# Editing a minibinder against a LuxR family regulator

The target is a bacterial transcriptional regulator of the LuxR family, and the stretch used here may be just one domain of it.

Target sequence: MQNFSYNVCVTDTLLKTKLYIPPLRPNLVPRPRLIVRLNQGLQLAYKLTLVSAPAGFGKTTLVSEWVAGCKRPIAWLSLDESDNDPSQFLTYFVAALQTIDTDIGAGMLSLLQSLQRLSAELFLTSLINEVAEIPQEFILVLDDYHLIEVRPIHNALTFLLDHLPPQMHLAITSRSDPPLPLARLRVGTS

Starting binder, 63 residues: MRRRRRKILVLQLEEVRDENGKIRYVPGIVAVDEDDEEEEEEEEEEEARRVARRFFSLLRGRQ

Predicted complex (target, then binder):
């Protein structure tokens, strides 16, 4: 709580519902065997989860069900097309992490607003070093990553994966092409 | 009526270091929808490798 500052935090201007874990609906079709497998990866200390399926197949619901049963803190970011702005993406990324530890990235957000000369790698280096000081493991979910189309954001995520802090388990949902045969198998079609 | 469960592929990737000390991600756990248990393990593993390659190709830029 920043009770002496009348300047708003950058995160106070964000759409906070993008940071909420989607609620499970009562008519959810549970996927307990997938949940068991997801949890096995956490037990084996794997650091990256990819969830892939065509649109509407329930990727977000599966991950919501999974993290609802997890004991780790959860940081969630629901991506949309407006997040194809690198500054906005990084701002939401930090805001998601601040749901785990409110102090993470505060200095980096200030720099992002004022100078715009900071490379994503310098931004992420500082952020990764802060995350490496967090005493507990957590899961960060990036939902609907297929909506991200810009190179600077892909480069930023690549840098993060190349230097992933040990506390972070990264879970990413992404739309795939249609199921097998992949778009390459065609039966006389254009 | 709930006719069938739609297929979702779950990959959990193990962090490994290559010869240069660089982190690479290899599939460690692969899981697909329960309704397709008859699918061969070889097909699941191959699909997982394709999904992983597509994801990392997206991140690093297509060659």
């Amino acid at each position: 709580m920043q009770n002496f500052s009348y300047n708003v935090c950058v995160t106070d201007t964000l759409l906070k519902t993008k940071l909420y874990i989607p609620p499970l609906r009562p008519n959810l079709v549970p996927r307990p065997r997938l949940i068991v497998r997801l949890n096995q990866g956490l037990q084996l200390a794997y650091k990256l989860t990819l969830v892939s399926a065509p649109a509407g197949f329930g990727k977000t619901t599966l991950v919501s069900e999974w993290v609802a049963g997890c004991k780790r803190p959860i940081a969630w970011l629901s991506l949309d097309e407006s997040d194809n702005d690198p500054s906005q993406f990084l701002t939401y990324f930090v805001a998601a992490l601040q749901t785990i530890d409110t102090d993470i990235g505060a200095g980096m957000l200030s720099l992002l607003q004022s100078l715009q000369r900071l490379s994503a790698e310098l931004f992420l280096t500082s952020l990764i070093n802060e995350v490496a000081e967090i005493p507990q493991e957590f899961i960060l979910v990036l939902d609907d990553y297929h909506l991200i189309e810009v190179r600077p954001i892909h480069n930023a995520l690549t840098f993060l994966l190349d230097h992933l802090p040990p506390q972070m388990h990264l879970a990413i949902t992404s739309r795939s092409d249609p199921p097998l045969p992949l778009a390459r198998l065609r039966v006389g079609t254009s | 009526m709930r006719r069938r469960r739609r297929k979702i592929l779950v990959l959990q990737l193990e962090e490994v270091r290559d010869e240069n000390g660089k982190i690479r991600y290899v599939p460690g756990i692969v899981a697909v929808d329960e309704d397709d248990e008859e699918e061969e393990e070889e097909e699941e593993e191959e699909e997982a490798r394709r999904v992983a390659r597509r994801f990392f190709s997206l991140l690093r830029g297509r060659q």

The site runs along a target strand, from Leu48 to Ala53. On one side lie the helix carrying Arg37 and Leu38 and the loop carrying Phe57; on the other lie Tyr145, His154, Leu157 and Leu161. The binder pairs its first strand with the target's and brings a second strand and a helix alongside.

All structures and outcomes here are computed predictions rather than measurements, and real binding may differ. Each variant is built on, and compared with, the best design so far, the incumbent.

## F55L/G61A

Phe55, on the binder's helix, rests against target Leu50, Tyr145 and Ile172, while loop residue Gly61 grazes target Arg151. Introduced into this binder, F55L/G61A is a predicted setback for binding. Ala61 settles against Arg151, but Leu55 reaches only Leu50. The smaller side chain probably underfills this hydrophobic patch.

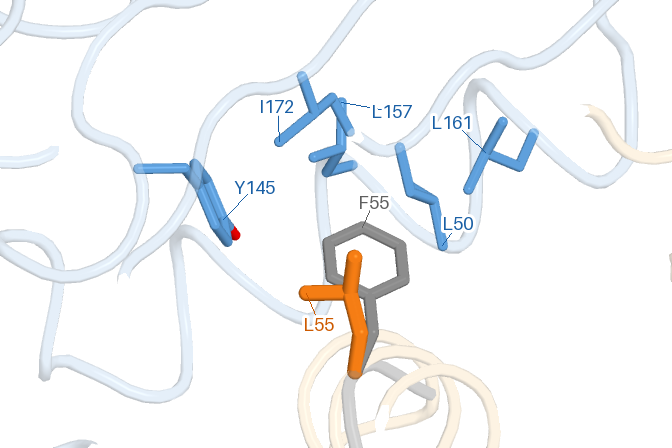
F55L beside target Leu50, Tyr145 and Ile172, with the old side chain gray, the new one orange and target residues blue. Each close-up shows one of several predicted models, with close polar atoms joined by dashes; the text counts only contacts that most of the models share.

## L9T/F55Q/L58K

Binder Leu9 pairs through its backbone with target Ser52, Phe55 occupies the hydrophobic patch, and Leu58 contacts target Arg151 and His154. The L9T/F55Q/L58K variant is expected to bind worse. Thr9 preserves the pairing, but the pose shifts, Gln55 only brushes target Ala183, and Lys58 finds no stable partner. Polar side chains seem ill suited to this helix face.

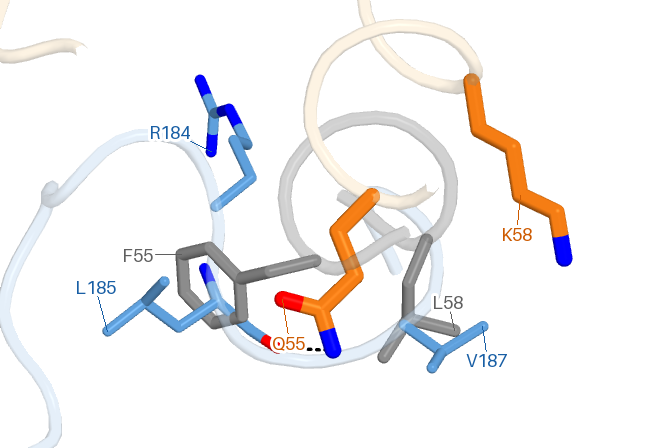
F55Q and L58K near target Arg184, Leu185 and Val187, with the old binder superposed on the new pose.

## R2M/Q12Y/L13H

Binder Arg2 has no lasting contact. Gln12 hydrogen-bonds to target Thr49 and the backbone of Leu38 and Gly41, while Leu13 pairs with target Leu48 and leans on Leu48 and Leu50. The way I read the prediction, R2M/Q12Y/L13H is a large loss for binding. The binder can no longer be placed reliably. Tyrosine may be too bulky at 12, or histidine too polar at 13.

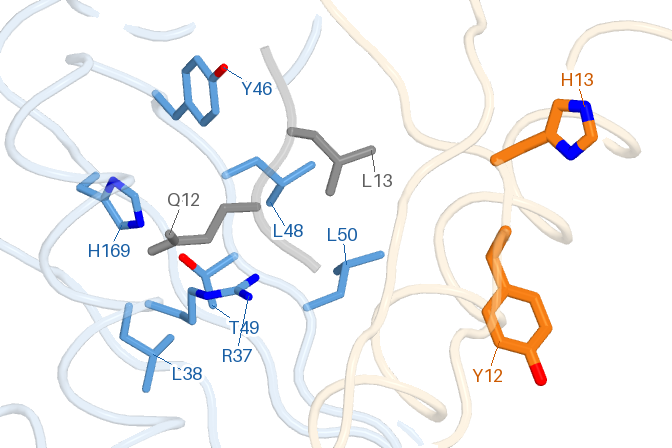
Q12Y and L13H superposed on the earlier pose, near target Leu38, Leu48, Thr49 and Leu50.

## F55L/R60W

Alongside Phe55 in its patch, binder Arg60 touches target Thr158 and forms a salt bridge with Asp162. With F55L/R60W, predicted affinity falls relative to the incumbent. In a shifted pose, Leu55 meets target Leu50 and Pro178, and Trp60 lies against Arg184. The salt bridge is gone, and leucine again misses Tyr145 and Ile172; both could contribute.

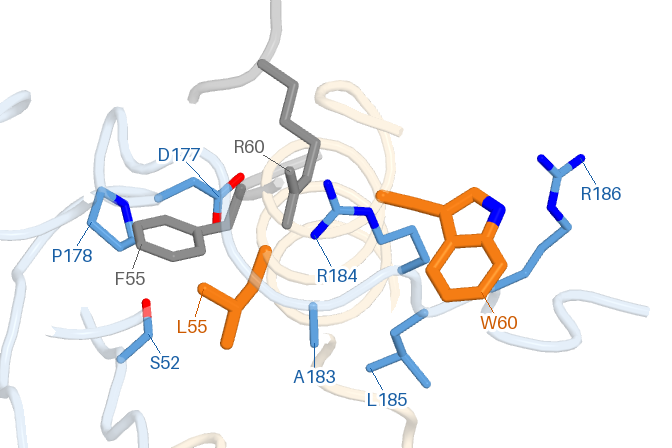
F55L and R60W near target Pro178 and Arg184, with the old binder superposed on the new pose.

## F55M/L58I/L59M

Binder Phe55 and Leu58 share their helix face with Leu59, which nestles against target Tyr145, His154 and Leu157 and makes backbone hydrogen bonds to Arg151 and Thr158. Modelled binding with F55M/L58I/L59M worsens. Met55 keeps target Leu50, but otherwise the trio drifts toward Asp177 and Leu182. All three remain hydrophobic, so shape apparently matters too.

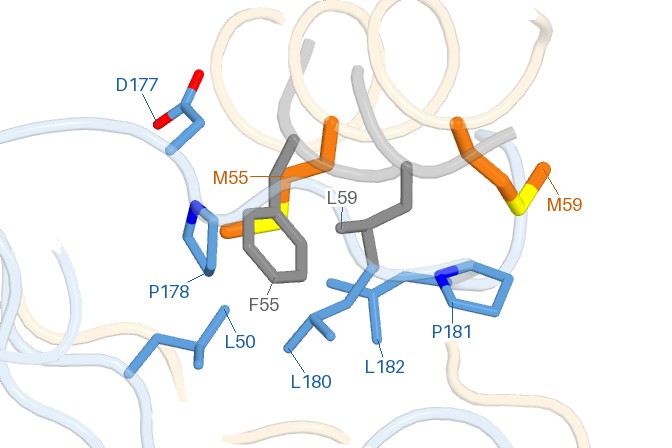
L59M and F55M near target Leu50, Asp177 and Leu182, with the old binder superposed on the new pose.

## L13F/G28A/L59K

Binder Leu13 covers target Leu48 and Leu50, Gly28 on the second strand skims target Tyr46, and Leu59 sits against Tyr145, His154 and Leu157. In this binder, L13F/G28A/L59K is a predicted improvement, and it becomes the incumbent.

The pose shifts. Phe13 keeps the strand pairing and spans target Leu48 and Leu182, Ala28 presses on Tyr46, and binder Tyr25 gains a backbone bond with target Ala183. Lys59 loses its grip on the target, so I suspect the added nonpolar surface on the strands outweighs a cost at the helix.

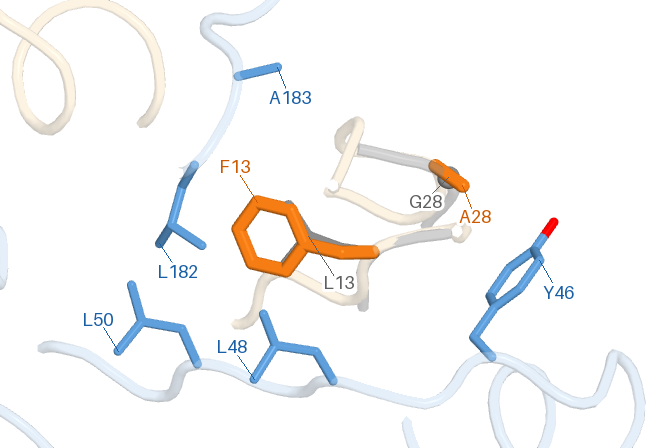
L13F and G28A with target Tyr46, Leu48, Leu50 and Leu182.

## K7R/L11I/K59L

Binder Lys7 lightly brushes target Ala53 and Phe57, Leu11 pairs with and leans on target Leu50, and Lys59 has no settled partner. The K7R/L11I/K59L variant is predicted to bind better and takes over as incumbent.

With another shift in pose, Leu59 recovers its original contacts, plausibly the main benefit, though it is not tested alone. Arg7 lies against target Phe57. Ile11 keeps only the backbone pairing, while Phe13 trades target Leu182 for Leu50. Binder Lys22 and Ile23 now rest on target Asp162.

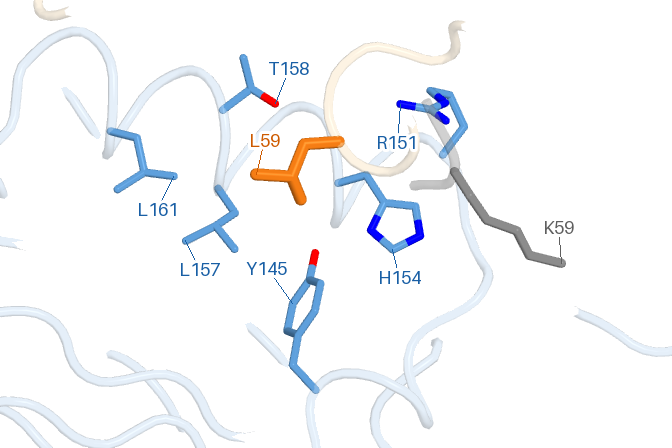
K59L among target Tyr145, His154, Leu157 and Thr158, with the old binder superposed on the new pose.

## R7K/F13M/E14I

Binder Arg7 touches target Phe57, Phe13 covers Leu48 and Leu50, and Glu14 lies along Tyr46. As I read the model, R7K/F13M/E14I is a loss for binding. Lys7 makes only glancing contact, whereas Met13 and Ile14 keep their predecessors' partners. A rigid ring may suit the leucines better than flexible methionine, but the contacts explain little.

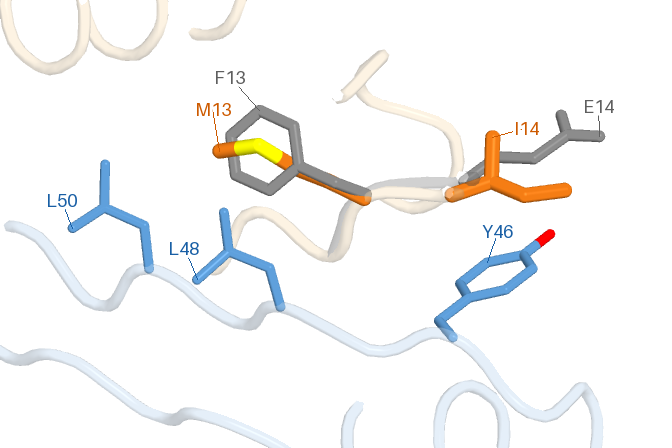
F13M and E14I against target Tyr46, Leu48 and Leu50.

## R17A/I23R/D36V

Binder Arg17 grazes target Leu164, Ile23 pairs backbones with target Asp162 and touches Leu164, and Asp36 has no regular partner. For R17A/I23R/D36V, computed affinity drops below the incumbent's. Ala17 and Val36 stay clear of the target, while Arg23 hydrogen-bonds to the backbone of Asp162 and Leu164. The pose moves and binder Phe55 loses target Tyr145, which may cost more than the new bonds return.

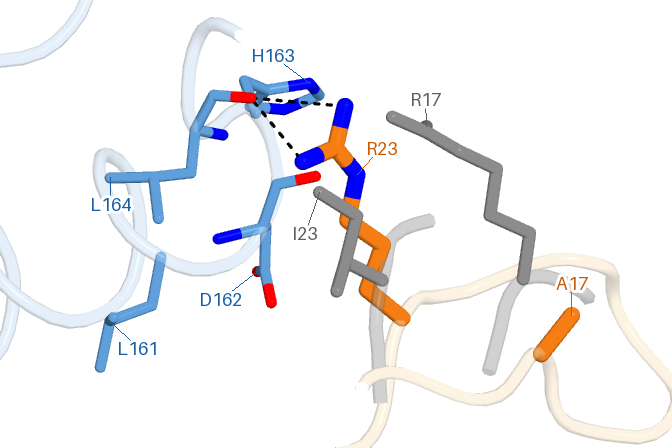
I23R and R17A near target Asp162, His163 and Leu164.

## I8A/V10I/L58V

Binder Ile8 sits in a pocket formed by target Arg31, Leu34, Ala53, Gly58 and Leu62. Val10 touches target Leu38, and Leu58 meets Arg151 and His154. Predicted binding with I8A/V10I/L58V worsens sharply. In the altered pose, Ala8 reaches only target Phe57 and Val58 disengages. Ile10 extends to target Leu34, Val51 and Leu62, but apparently cannot make up for the two shortened side chains.

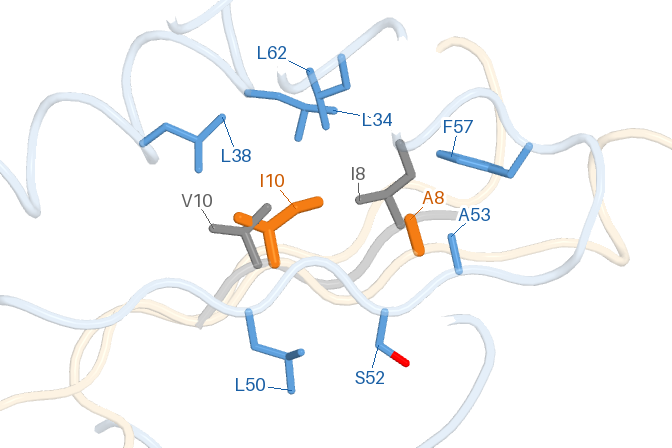
I8A and V10I among target Leu34, Leu38, Phe57 and Leu62.

## Q12N/Y25F/F56R

Binder Gln12 bonds to target Leu38, Gly41 and Thr49. Tyr25 lies on target Leu48 and Leu161 and hydrogen-bonds to the latter's backbone, while Phe56 skims the same leucines. Introducing Q12N/Y25F/F56R is a setback for modelled binding.

The pose changes, and Asn12 bonds to target Thr49 and the Arg37 backbone. Phe25 gains target Leu182 and Ala183 but lacks the hydroxyl to bond with Leu161. Arg56 finds no partner, and binder Phe55 leaves target Leu50. A charge beside the leucines may unsettle the helix.

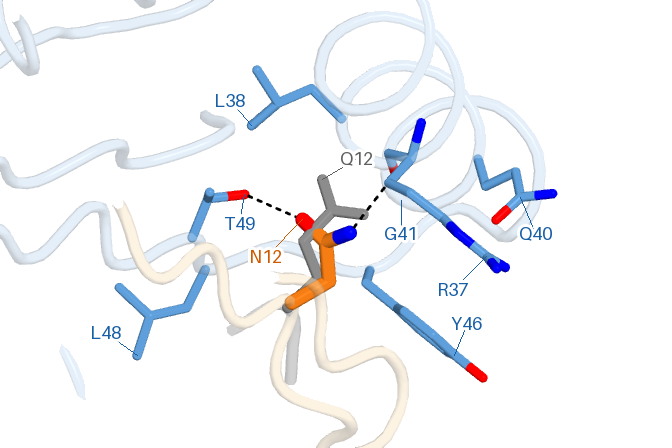
Q12N beside target Arg37, Leu38, Gly41 and Thr49.

## E14D/F56R

Binder Glu14 rests on target Tyr46, and Phe56 sits at the fringe of target Leu48 and Leu161. The E14D/F56R variant is expected to bind far worse. Asp14 retains Tyr46, but Arg56 again goes unpartnered, the pose shifts, and binder Glu15 loses target Lys47. Aspartate's poor strand propensity may compound the charge at 56, though the contacts do not account for so large a drop.

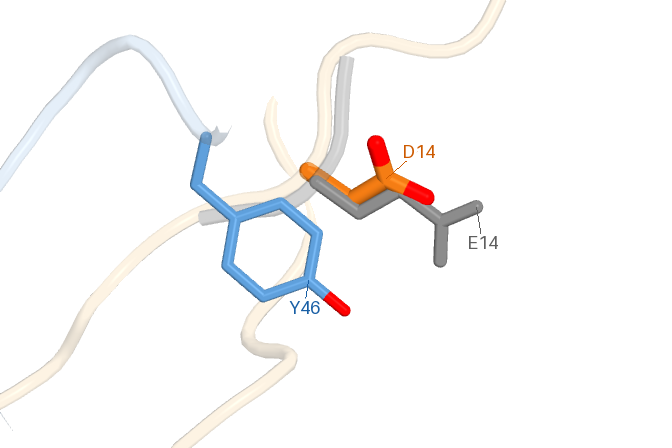
E14D next to target Tyr46.

## E14S/L59R

Binder Glu14 touches target Tyr46, and Leu59 is seated against target Tyr145, His154 and Leu157. To my eye, the prediction makes E14S/L59R a loss for binding. Ser14 keeps Tyr46, but the binder repositions and Arg59 makes no lasting contact. Like lysine earlier, arginine seems unable to use this largely nonpolar seat, perhaps also repelled by target Arg151.

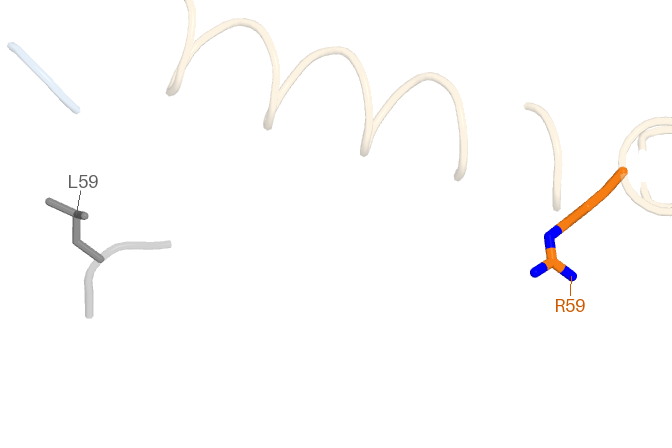
L59R, with the old binder superposed on the new pose and no target residue near enough to draw.

## R7L/E34Y/F55E

Binder Arg7 leans on target Phe57, Glu34 grazes target Arg33, and Phe55 fills the patch at Leu50, Tyr145 and Ile172. With R7L/E34Y/F55E, predicted affinity is lower than the incumbent's. The pose shifts, Leu7 and Tyr34 merely brush the target, and Glu55 comes away from it. Burying a carboxylate in that patch would be costly, making F55E my main suspect.

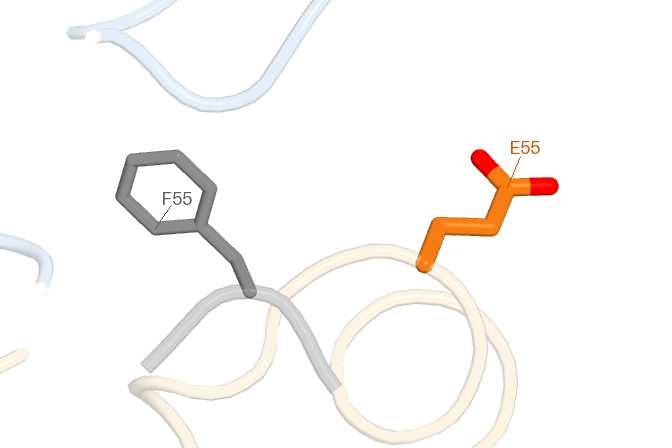
F55E, with the old binder superposed on the new pose and no target residue within drawing range.

## I11W/Y25F

Binder Ile11 pairs through its backbone with target Leu50, and Tyr25 contacts target Leu48 and Leu161. Computed binding with I11W/Y25F deteriorates severely, and no dependable pose emerges. An earlier variant carrying Phe25 still had one, so the likelier cause is tryptophan crowding the middle of the paired strand.

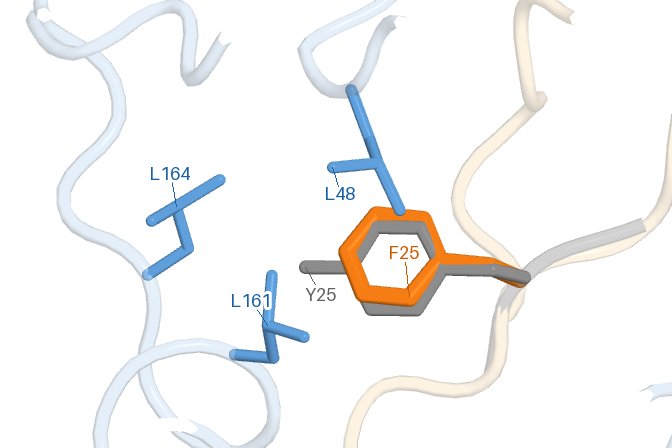
Y25F near target Leu48, Leu161 and Leu164.

## Q12A/E44I

Binder Gln12 hydrogen-bonds to target Leu38, Gly41 and Thr49, while Glu44 on the helix makes no sustained target contact. Introduced into this binder, Q12A/E44I is a predicted improvement and becomes the incumbent.

Ala12 only grazes its target neighbors, and Ile44 stays off the interface. Binder Arg6 gains target Phe57 and binder Phe56 gains Leu48, while Lys22 and Ile23 stop packing against target Asp162. The contacts offer no clear explanation. Alanine may avoid the cost of burying a polar group, or Ile44 may help the binder's own fold.

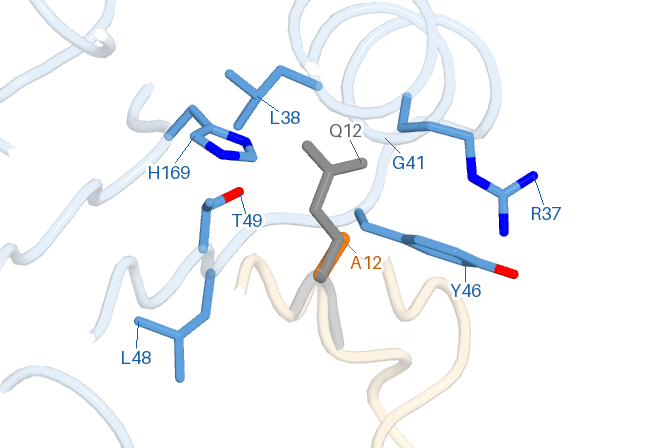
Q12A near target Leu38, Gly41, Tyr46 and Thr49.

## What this target wants from a binder

The best design overall carries K7R/L11I/Q12A/L13F/G28A/E44I, with Leu59 restored. It has a confidently modelled interface and is predicted to bind far better than the start.

Final sequence: MRRRRRRILVIAFEEVRDENGKIRYVPAIVAVDEDDEEEEEEEIEEEARRVARRFFSLLRGRQ

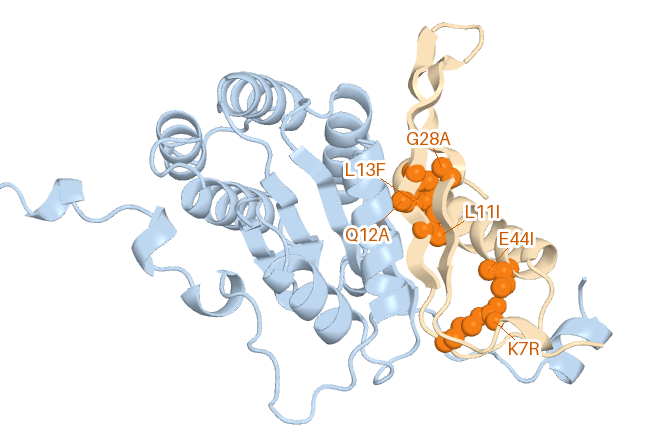
The final complex, with the target pale blue, the binder pale orange and side chains that differ from the start as orange spheres.

Because edits always came in groups, preferences at single positions are inferences. The predictions favor a strand whose positions 9, 11 and 13 pair with target Ser52, Leu50 and Leu48. Along it, they favor isoleucine at 8 for the pocket by target Leu34 and Leu62, a medium aliphatic residue at 11, alanine at 12 and phenylalanine at 13. On the second strand, Tyr25 suits target Leu48 and Leu161, and Ala28 adds contact with Tyr46.

On the helix, they favor the original hydrophobic face: Phe55 against target Leu50, Tyr145 and Ile172, Phe56 by Leu48, and Leu58 and Leu59 around His154. Every variant that replaced Phe55 is predicted to bind worse, even with another hydrophobic residue. The predictions argue against charged or polar side chains on that face, shrinking Ile8, and bulky aromatics at 11 or 12.